User: The target is a bacterial protein containing a transcriptional coactivator p15 (PC4) C-terminal domain: MPSTAFNYEIVEKVAVLSQSGDTAKELNRVSYNGSPAKYDLRSWRRTDGEEKLLKGLTLTDEEARALKEALNSRGDL

The starting binder is a nanobody: QVQLQESGGGLVQAGGSLRLSCAASGNIDDIFGVGWYRQAPGKEREFVAGIILKYPNYADSVKGRFTISRDNAKNTVYLQMNSLKPEDTAVYYCAASAGFHNADYWGQGTQVTVSS

Predicted starting complex, target first:
């Protein structure tokens, strides 16, 4: 059993969207507290072997699909 | 910095209920998880329940009896404790993470005493 209340696991790294210094904005599949993994659009700071979860949003599969369709429909991309 | 303030502890008879609150203040934008730990006299502090974003987790000893919930508008996390047993007697500590697996902030604790 975990000894802390703050468990997460990046189960799949999908893409690095941008990088600035030690901070990367990423799309991953993440399990929070053992929950089924979800798409997670989030910044992460990684320094000296330490990883910090920053601001972001989880996405259901349906939300990720809707985002894909919305972005694909944009002619200016 | 983040400050955590527990409330809701007290004396209750076995089989009873209590609701603990953990109010967070300060630079709370960085807080992604809040949890409850407890420590009985002569024992090590142990995990009770936690919530990261909206995903709760519980120690096996409290599953089905305790429920953790989060009210983001009030920056408060609650621990509803039902079917209390004498072995639940402990000081209960609120803890918070600023994005790491370990707690970054701790409250001062609130005493819960369950009498038979």

Where do they meet?

Advisor: The site spans the target's N-terminal stretch through Tyr8, a patch around Tyr32 and Asn33, and the strand from Glu50 to Lys55. Numbering is sequential along each chain, not by an antibody scheme. All structures and binding effects here are computed; none of these binders has been made or assayed.

User: What happens with binder Gly35 to Phe and Tyr55 to Phe?

Advisor: This candidate is predicted to weaken binding sharply. In the starting design, CDR1's Gly35 grazes target Ala5 and Phe6, while CDR2's Tyr55 rests against target Tyr32, Ser35 and Lys38, its backbone hydrogen-bonding to Asn33. The candidate has no reliable placement, so its contacts are unknown, though a ring replacing glycine may crowd the interface.

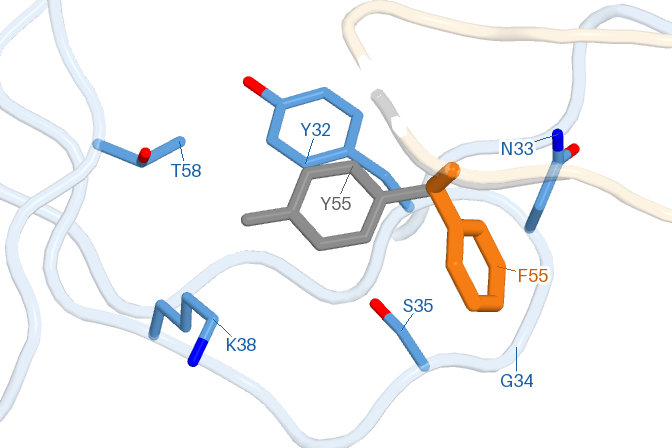
Tyr55 to Phe, overlaid on the earlier pose near target Tyr32 and Lys38, with the old side chain gray, the new orange and target residues blue. Only one of the repeated predictions is pictured each time, with dashes for its possible hydrogen bonds; only those that persist from model to model count as bonds in the text.

User: And Tyr55 to Arg with Ser97 to Pro?

Advisor: Binding is predicted to weaken greatly. CDR3's Ser97 originally lies against target Phe6, and no dependable arrangement emerges afterward. Proline could distort that loop, or arginine could substitute poorly for the aromatic ring.

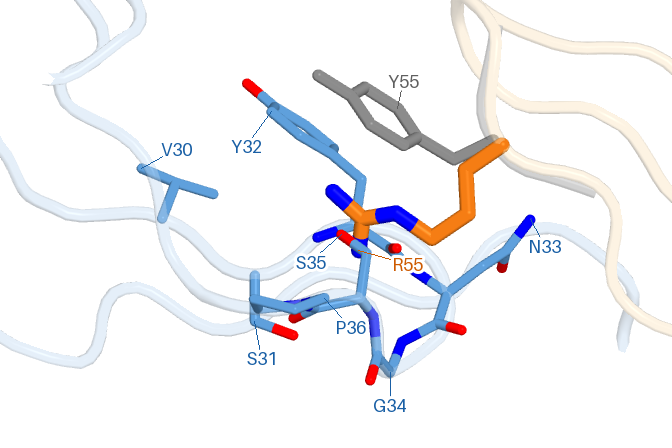
Tyr55 to Arg, superimposed on the earlier pose beside target Tyr32, Asn33 and Ser35.

User: What about Gly33 to Asn with Ser97 to Asp?

Advisor: These edits are predicted to weaken binding severely. CDR1's Gly33 brushes target Phe6, the ring Ser97 contacts. The new geometry is uncertain, but burying polar or charged groups beside that ring could be costly.

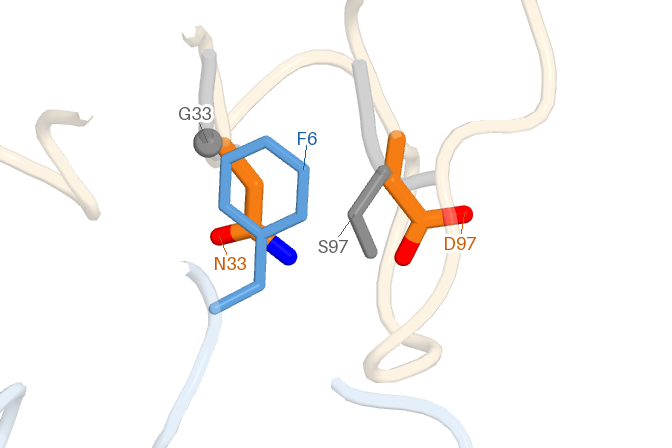
Ser97 to Asp and Gly33 to Asn, with target Phe6.

User: Gly50 to Asn with Ser97 to Tyr?

Advisor: Much weaker binding is predicted. CDR2's Gly50 lightly touches target Ala5 and Asn33. Both replacements add bulk near the target's N-terminal stretch, perhaps too much, although the candidate cannot be positioned well enough to tell.

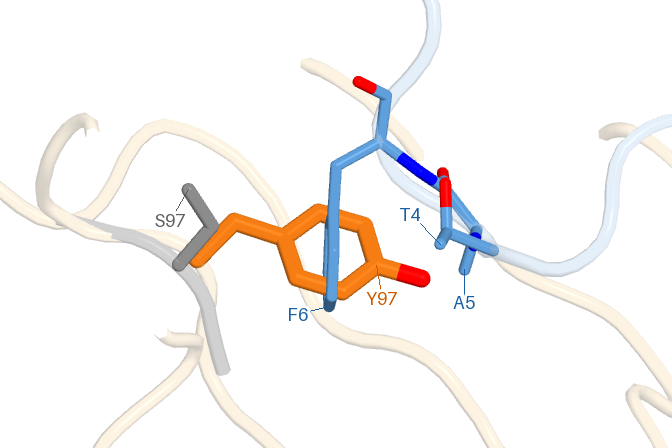
Ser97 to Tyr, overlaid on the earlier pose near target Thr4, Ala5 and Phe6.

User: How about Gly50 to Asp with Ile52 to Val?

Advisor: The pair is predicted to weaken binding substantially. CDR2's Ile52 starts against target Tyr32 and Asn33; the new contacts are unresolved. Valine offers less nonpolar surface, and aspartate may bury a charge.

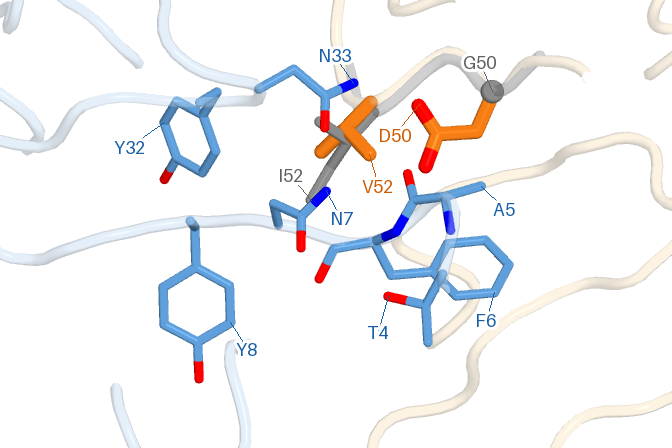
Ile52 to Val and Gly50 to Asp, overlaid on the earlier pose near target Ala5, Tyr32 and Asn33.

User: Ile51 to Asn with Ala96 to Glu?

Advisor: Predicted binding weakens steeply. CDR2's Ile51 only skims target Ala5 and Asn33, as CDR3's Ala96 does target Phe6. With no trustworthy model of the candidate, these slight contacts leave the result unexplained.

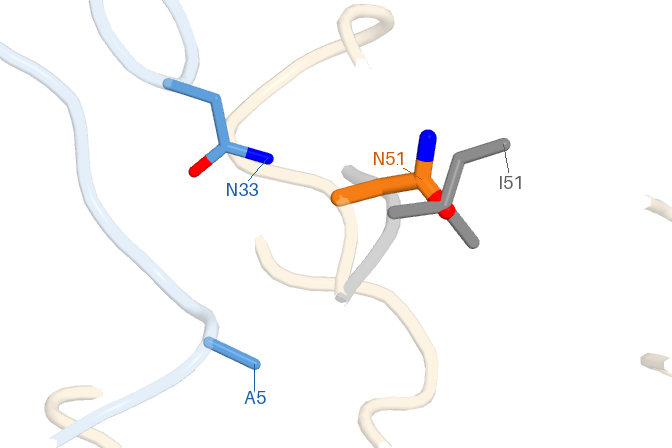
Ile51 to Asn, superimposed on the earlier pose beside target Ala5 and Asn33.

User: What about Ile52 to Met with Asn57 to Gly?

Advisor: This candidate is predicted to strengthen binding and becomes the running best. Met52 keeps target Tyr32 and trades Asn33 for Phe6. CDR2's position 57 largely gives up its contact with target Asn33, while framework Phe47 gains target Ser3. Flexible, nonpolar methionine may suit the two aromatic rings, but neither edit can be credited alone.

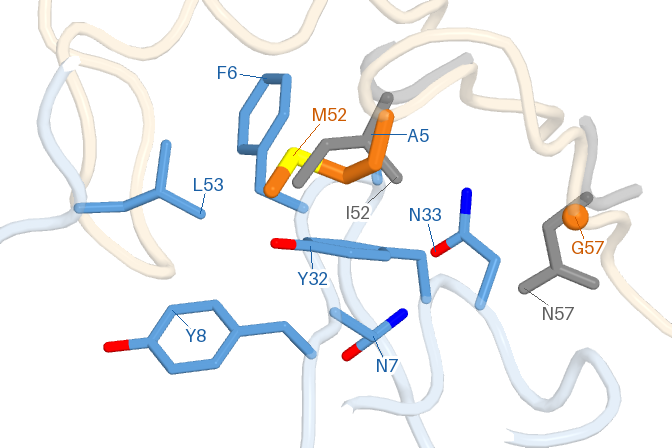
Ile52 to Met and Asn57 to Gly, with target Phe6, Tyr32 and Asn33.

User: From there, Asp29 to Met with Ala95 to Ile?

Advisor: Together they are predicted to weaken binding greatly. CDR1's position 29 still grazes target Lys55, and CDR3's position 95 still presses on target Phe6. Elsewhere, binder Met52 gains target Tyr8, but framework Tyr37 loses its hydrogen bond to the backbone of target Ala5. Binder Phe100 and Ala103 also lose target Glu51 and Phe6, respectively. Added bulk may displace these neighbors.

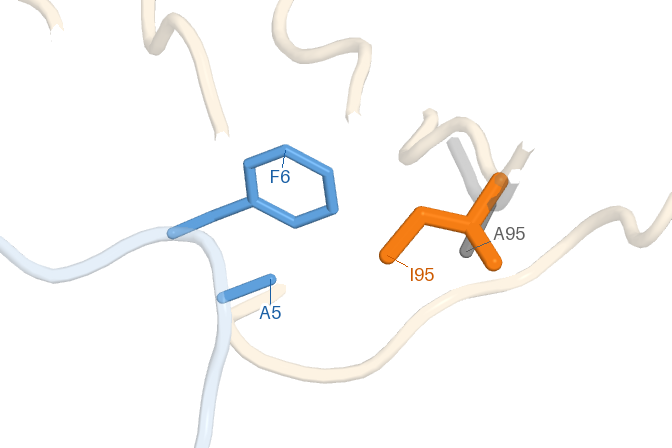
Ala95 to Ile, beside target Ala5 and Phe6.

User: Binder Ile51 to Thr with Leu53 to Ile?

Advisor: Binding is expected to weaken sharply. Beforehand, Ile51 makes only glancing contacts and CDR2's Leu53 leans on target Tyr32; afterward, the placement is unreliable. Added polarity or altered branching might disturb CDR2.

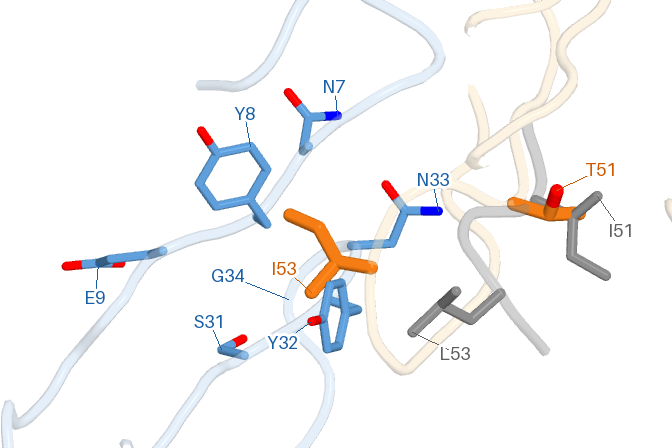
Leu53 to Ile and Ile51 to Thr, overlaid on the earlier pose near target Tyr32 and Asn33.

User: And Met52 to Leu with Tyr55 to Trp?

Advisor: These edits are predicted to strengthen binding, and both carry into the running best. Leu52 retains target Phe6 and Tyr32 and adds Asn7 and Tyr8. Trp55 preserves tyrosine's contacts, including the backbone hydrogen bond, and reaches target Thr58. Binder Asp30 gains a salt bridge to target Lys55, although binder Ala103 loses target Phe6. Leucine's branched tip and tryptophan's broader ring plausibly cover the site more fully, but their contributions cannot be separated.

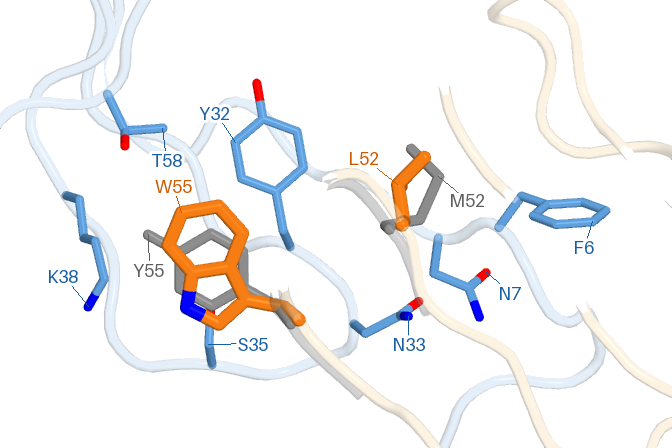
Tyr55 to Trp and Met52 to Leu, with target Phe6, Tyr32, Lys38 and Thr58.

User: On that design, binder Phe32 to Tyr with Gly50 to Phe?

Advisor: The prediction is far weaker binding. CDR1's Phe32 lies along target Leu53, Leu54 and Lys55 in the running best, whereas the candidate finds no convincing fit. The hydroxyl may be hard to accommodate, or the ring at 50 may crowd target Ala5 and Asn33.

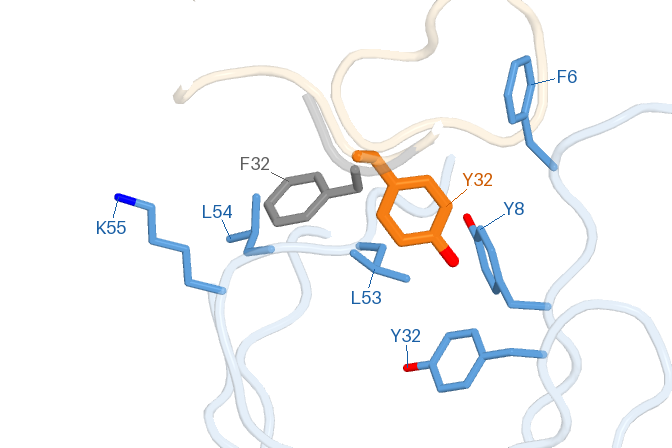
Phe32 to Tyr, superimposed on the earlier pose near target Leu53, Leu54 and Lys55.

User: Phe32 to Leu with Ala95 to Thr?

Advisor: This combination is predicted to weaken binding markedly. Leu32 keeps target Leu53 and Leu54 but loses Lys55, and binder Phe100 loses target Glu51. Position 95 only brushes target Phe6 before and after. Leucine may cover too little of the strand, though threonine could also contribute.

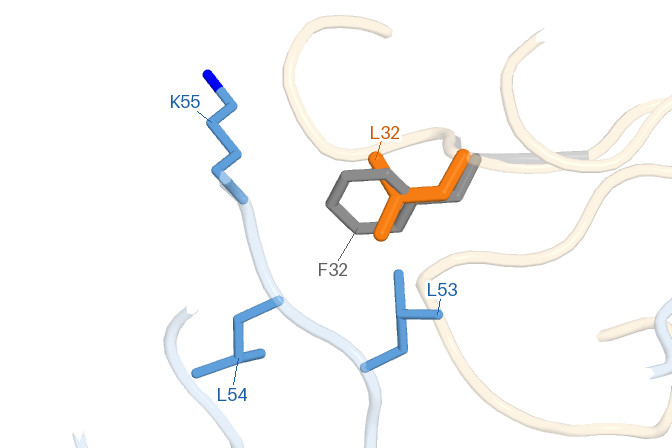
Phe32 to Leu, beside target Leu53, Leu54 and Lys55.

User: How about Phe32 to Met with Leu52 to Asn?

Advisor: Modelled binding weakens severely. The new contacts cannot be assigned, but methionine removes the ring lying on the target strand, and asparagine puts a polar amide where leucine meets target Phe6, Tyr8 and Tyr32. Either could hurt.

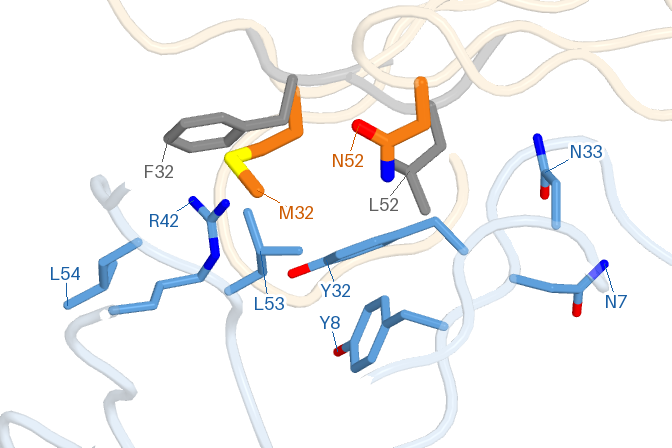
Leu52 to Asn and Phe32 to Met, overlaid on the earlier pose near target Tyr8, Tyr32 and Leu53.

User: Gly35 to Ser with Pro56 to Leu?

Advisor: They are predicted to weaken binding greatly. Gly35 scarcely meets target Ala5 and Phe6, and CDR2's Pro56 just reaches target Asn33. Those contacts explain little, and the new arrangement is uncertain; glycine and proline may instead maintain local shape.

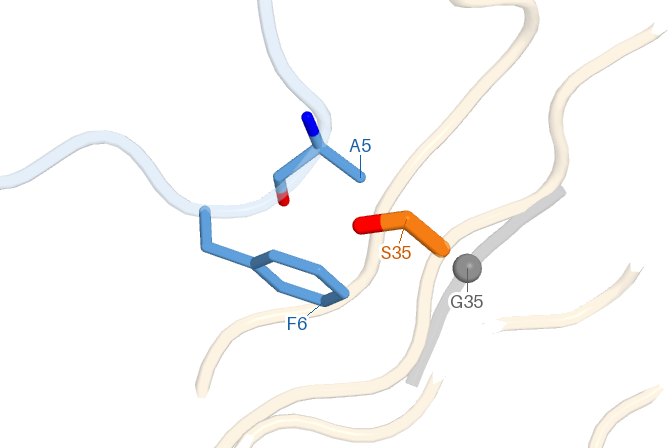
Gly35 to Ser, overlaid on the earlier pose beside target Ala5 and Phe6.

User: Binder Gly50 to Leu with Leu53 to Asp?

Advisor: A large weakening is predicted, with no credible bound arrangement. Leucine may overfill the space by target Ala5 and Asn33, while aspartate replaces a nonpolar partner of target Tyr32 with a charge.

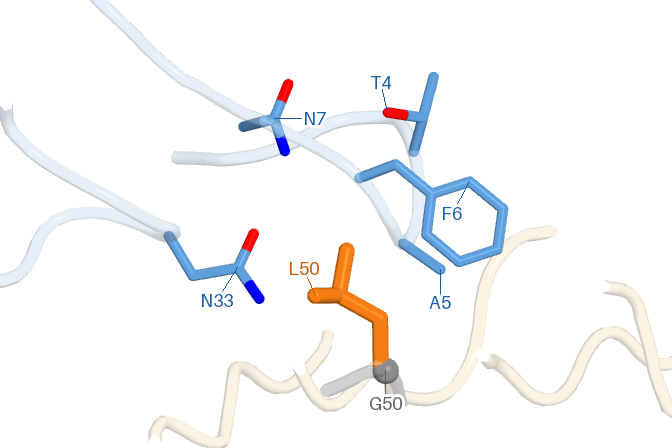
Gly50 to Leu, superimposed on the earlier pose near target Ala5, Phe6 and Asn33.

User: And binder Phe32 to Tyr with Leu53 to Gln?

Advisor: This candidate is predicted to weaken binding sharply. Its contacts are unresolved, but both edits add polarity where nonpolar side chains meet the target, at the Leu53 strand and Tyr32 respectively. Shedding water there may be costly.

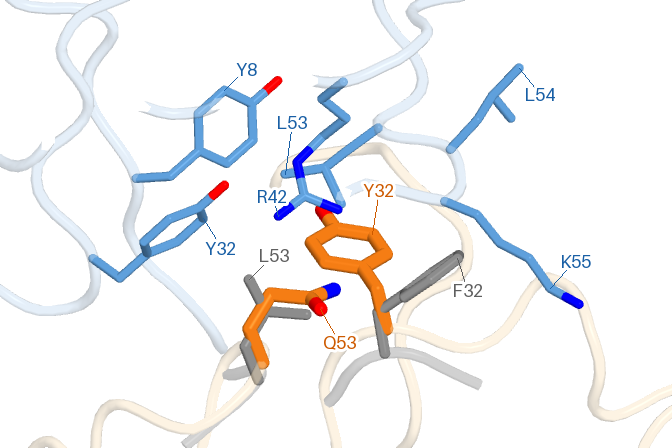
Phe32 to Tyr and Leu53 to Gln, with target Tyr32, Leu53, Leu54 and Lys55.

User: Which design is best overall?

Advisor: The one carrying Ile52 to Leu, Tyr55 to Trp and Asn57 to Gly: QVQLQESGGGLVQAGGSLRLSCAASGNIDDIFGVGWYRQAPGKEREFVAGILLKWPGYADSVKGRFTISRDNAKNTVYLQMNSLKPEDTAVYYCAASAGFHNADYWGQGTQVTVSS

It is predicted to bind more strongly than the start, with moderate confidence in its modelled interface.

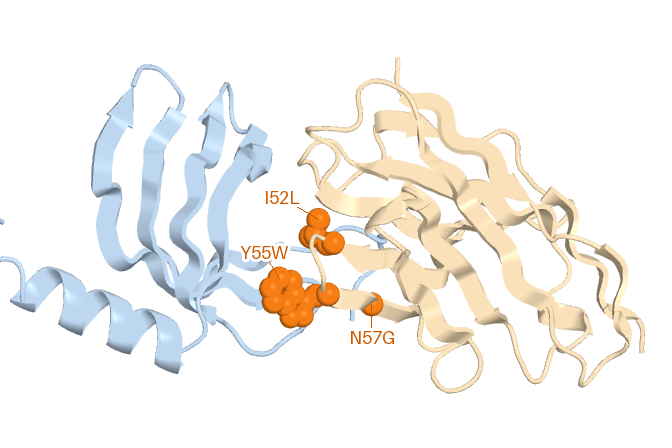
The final complex, with the target pale blue, the binder pale orange and side chains differing from the start as orange spheres.

User: What does this target want from a binder?

Advisor: The predictions favor nonpolar and aromatic CDR2 side chains around target Tyr32: leucines at binder 52 and 53 and tryptophan at 55, accompanied by glycine at 57. Along the target's Glu50 to Lys55 strand, they favor keeping the binder's Phe32 and Phe100 rings, Asp30 salt bridge and Gly99 backbone pairing. Binder Tyr37, Phe47, Ser97 and His101 hold the target's N-terminal stretch through close packing and hydrogen bonds.

They disfavor candidates that enlarge binder Gly33, Gly35, Gly50 or positions 95 to 97, replace Phe32, or add polarity at 51 to 53. Because every edit comes paired with another, these cautions rest on combinations rather than isolated residues.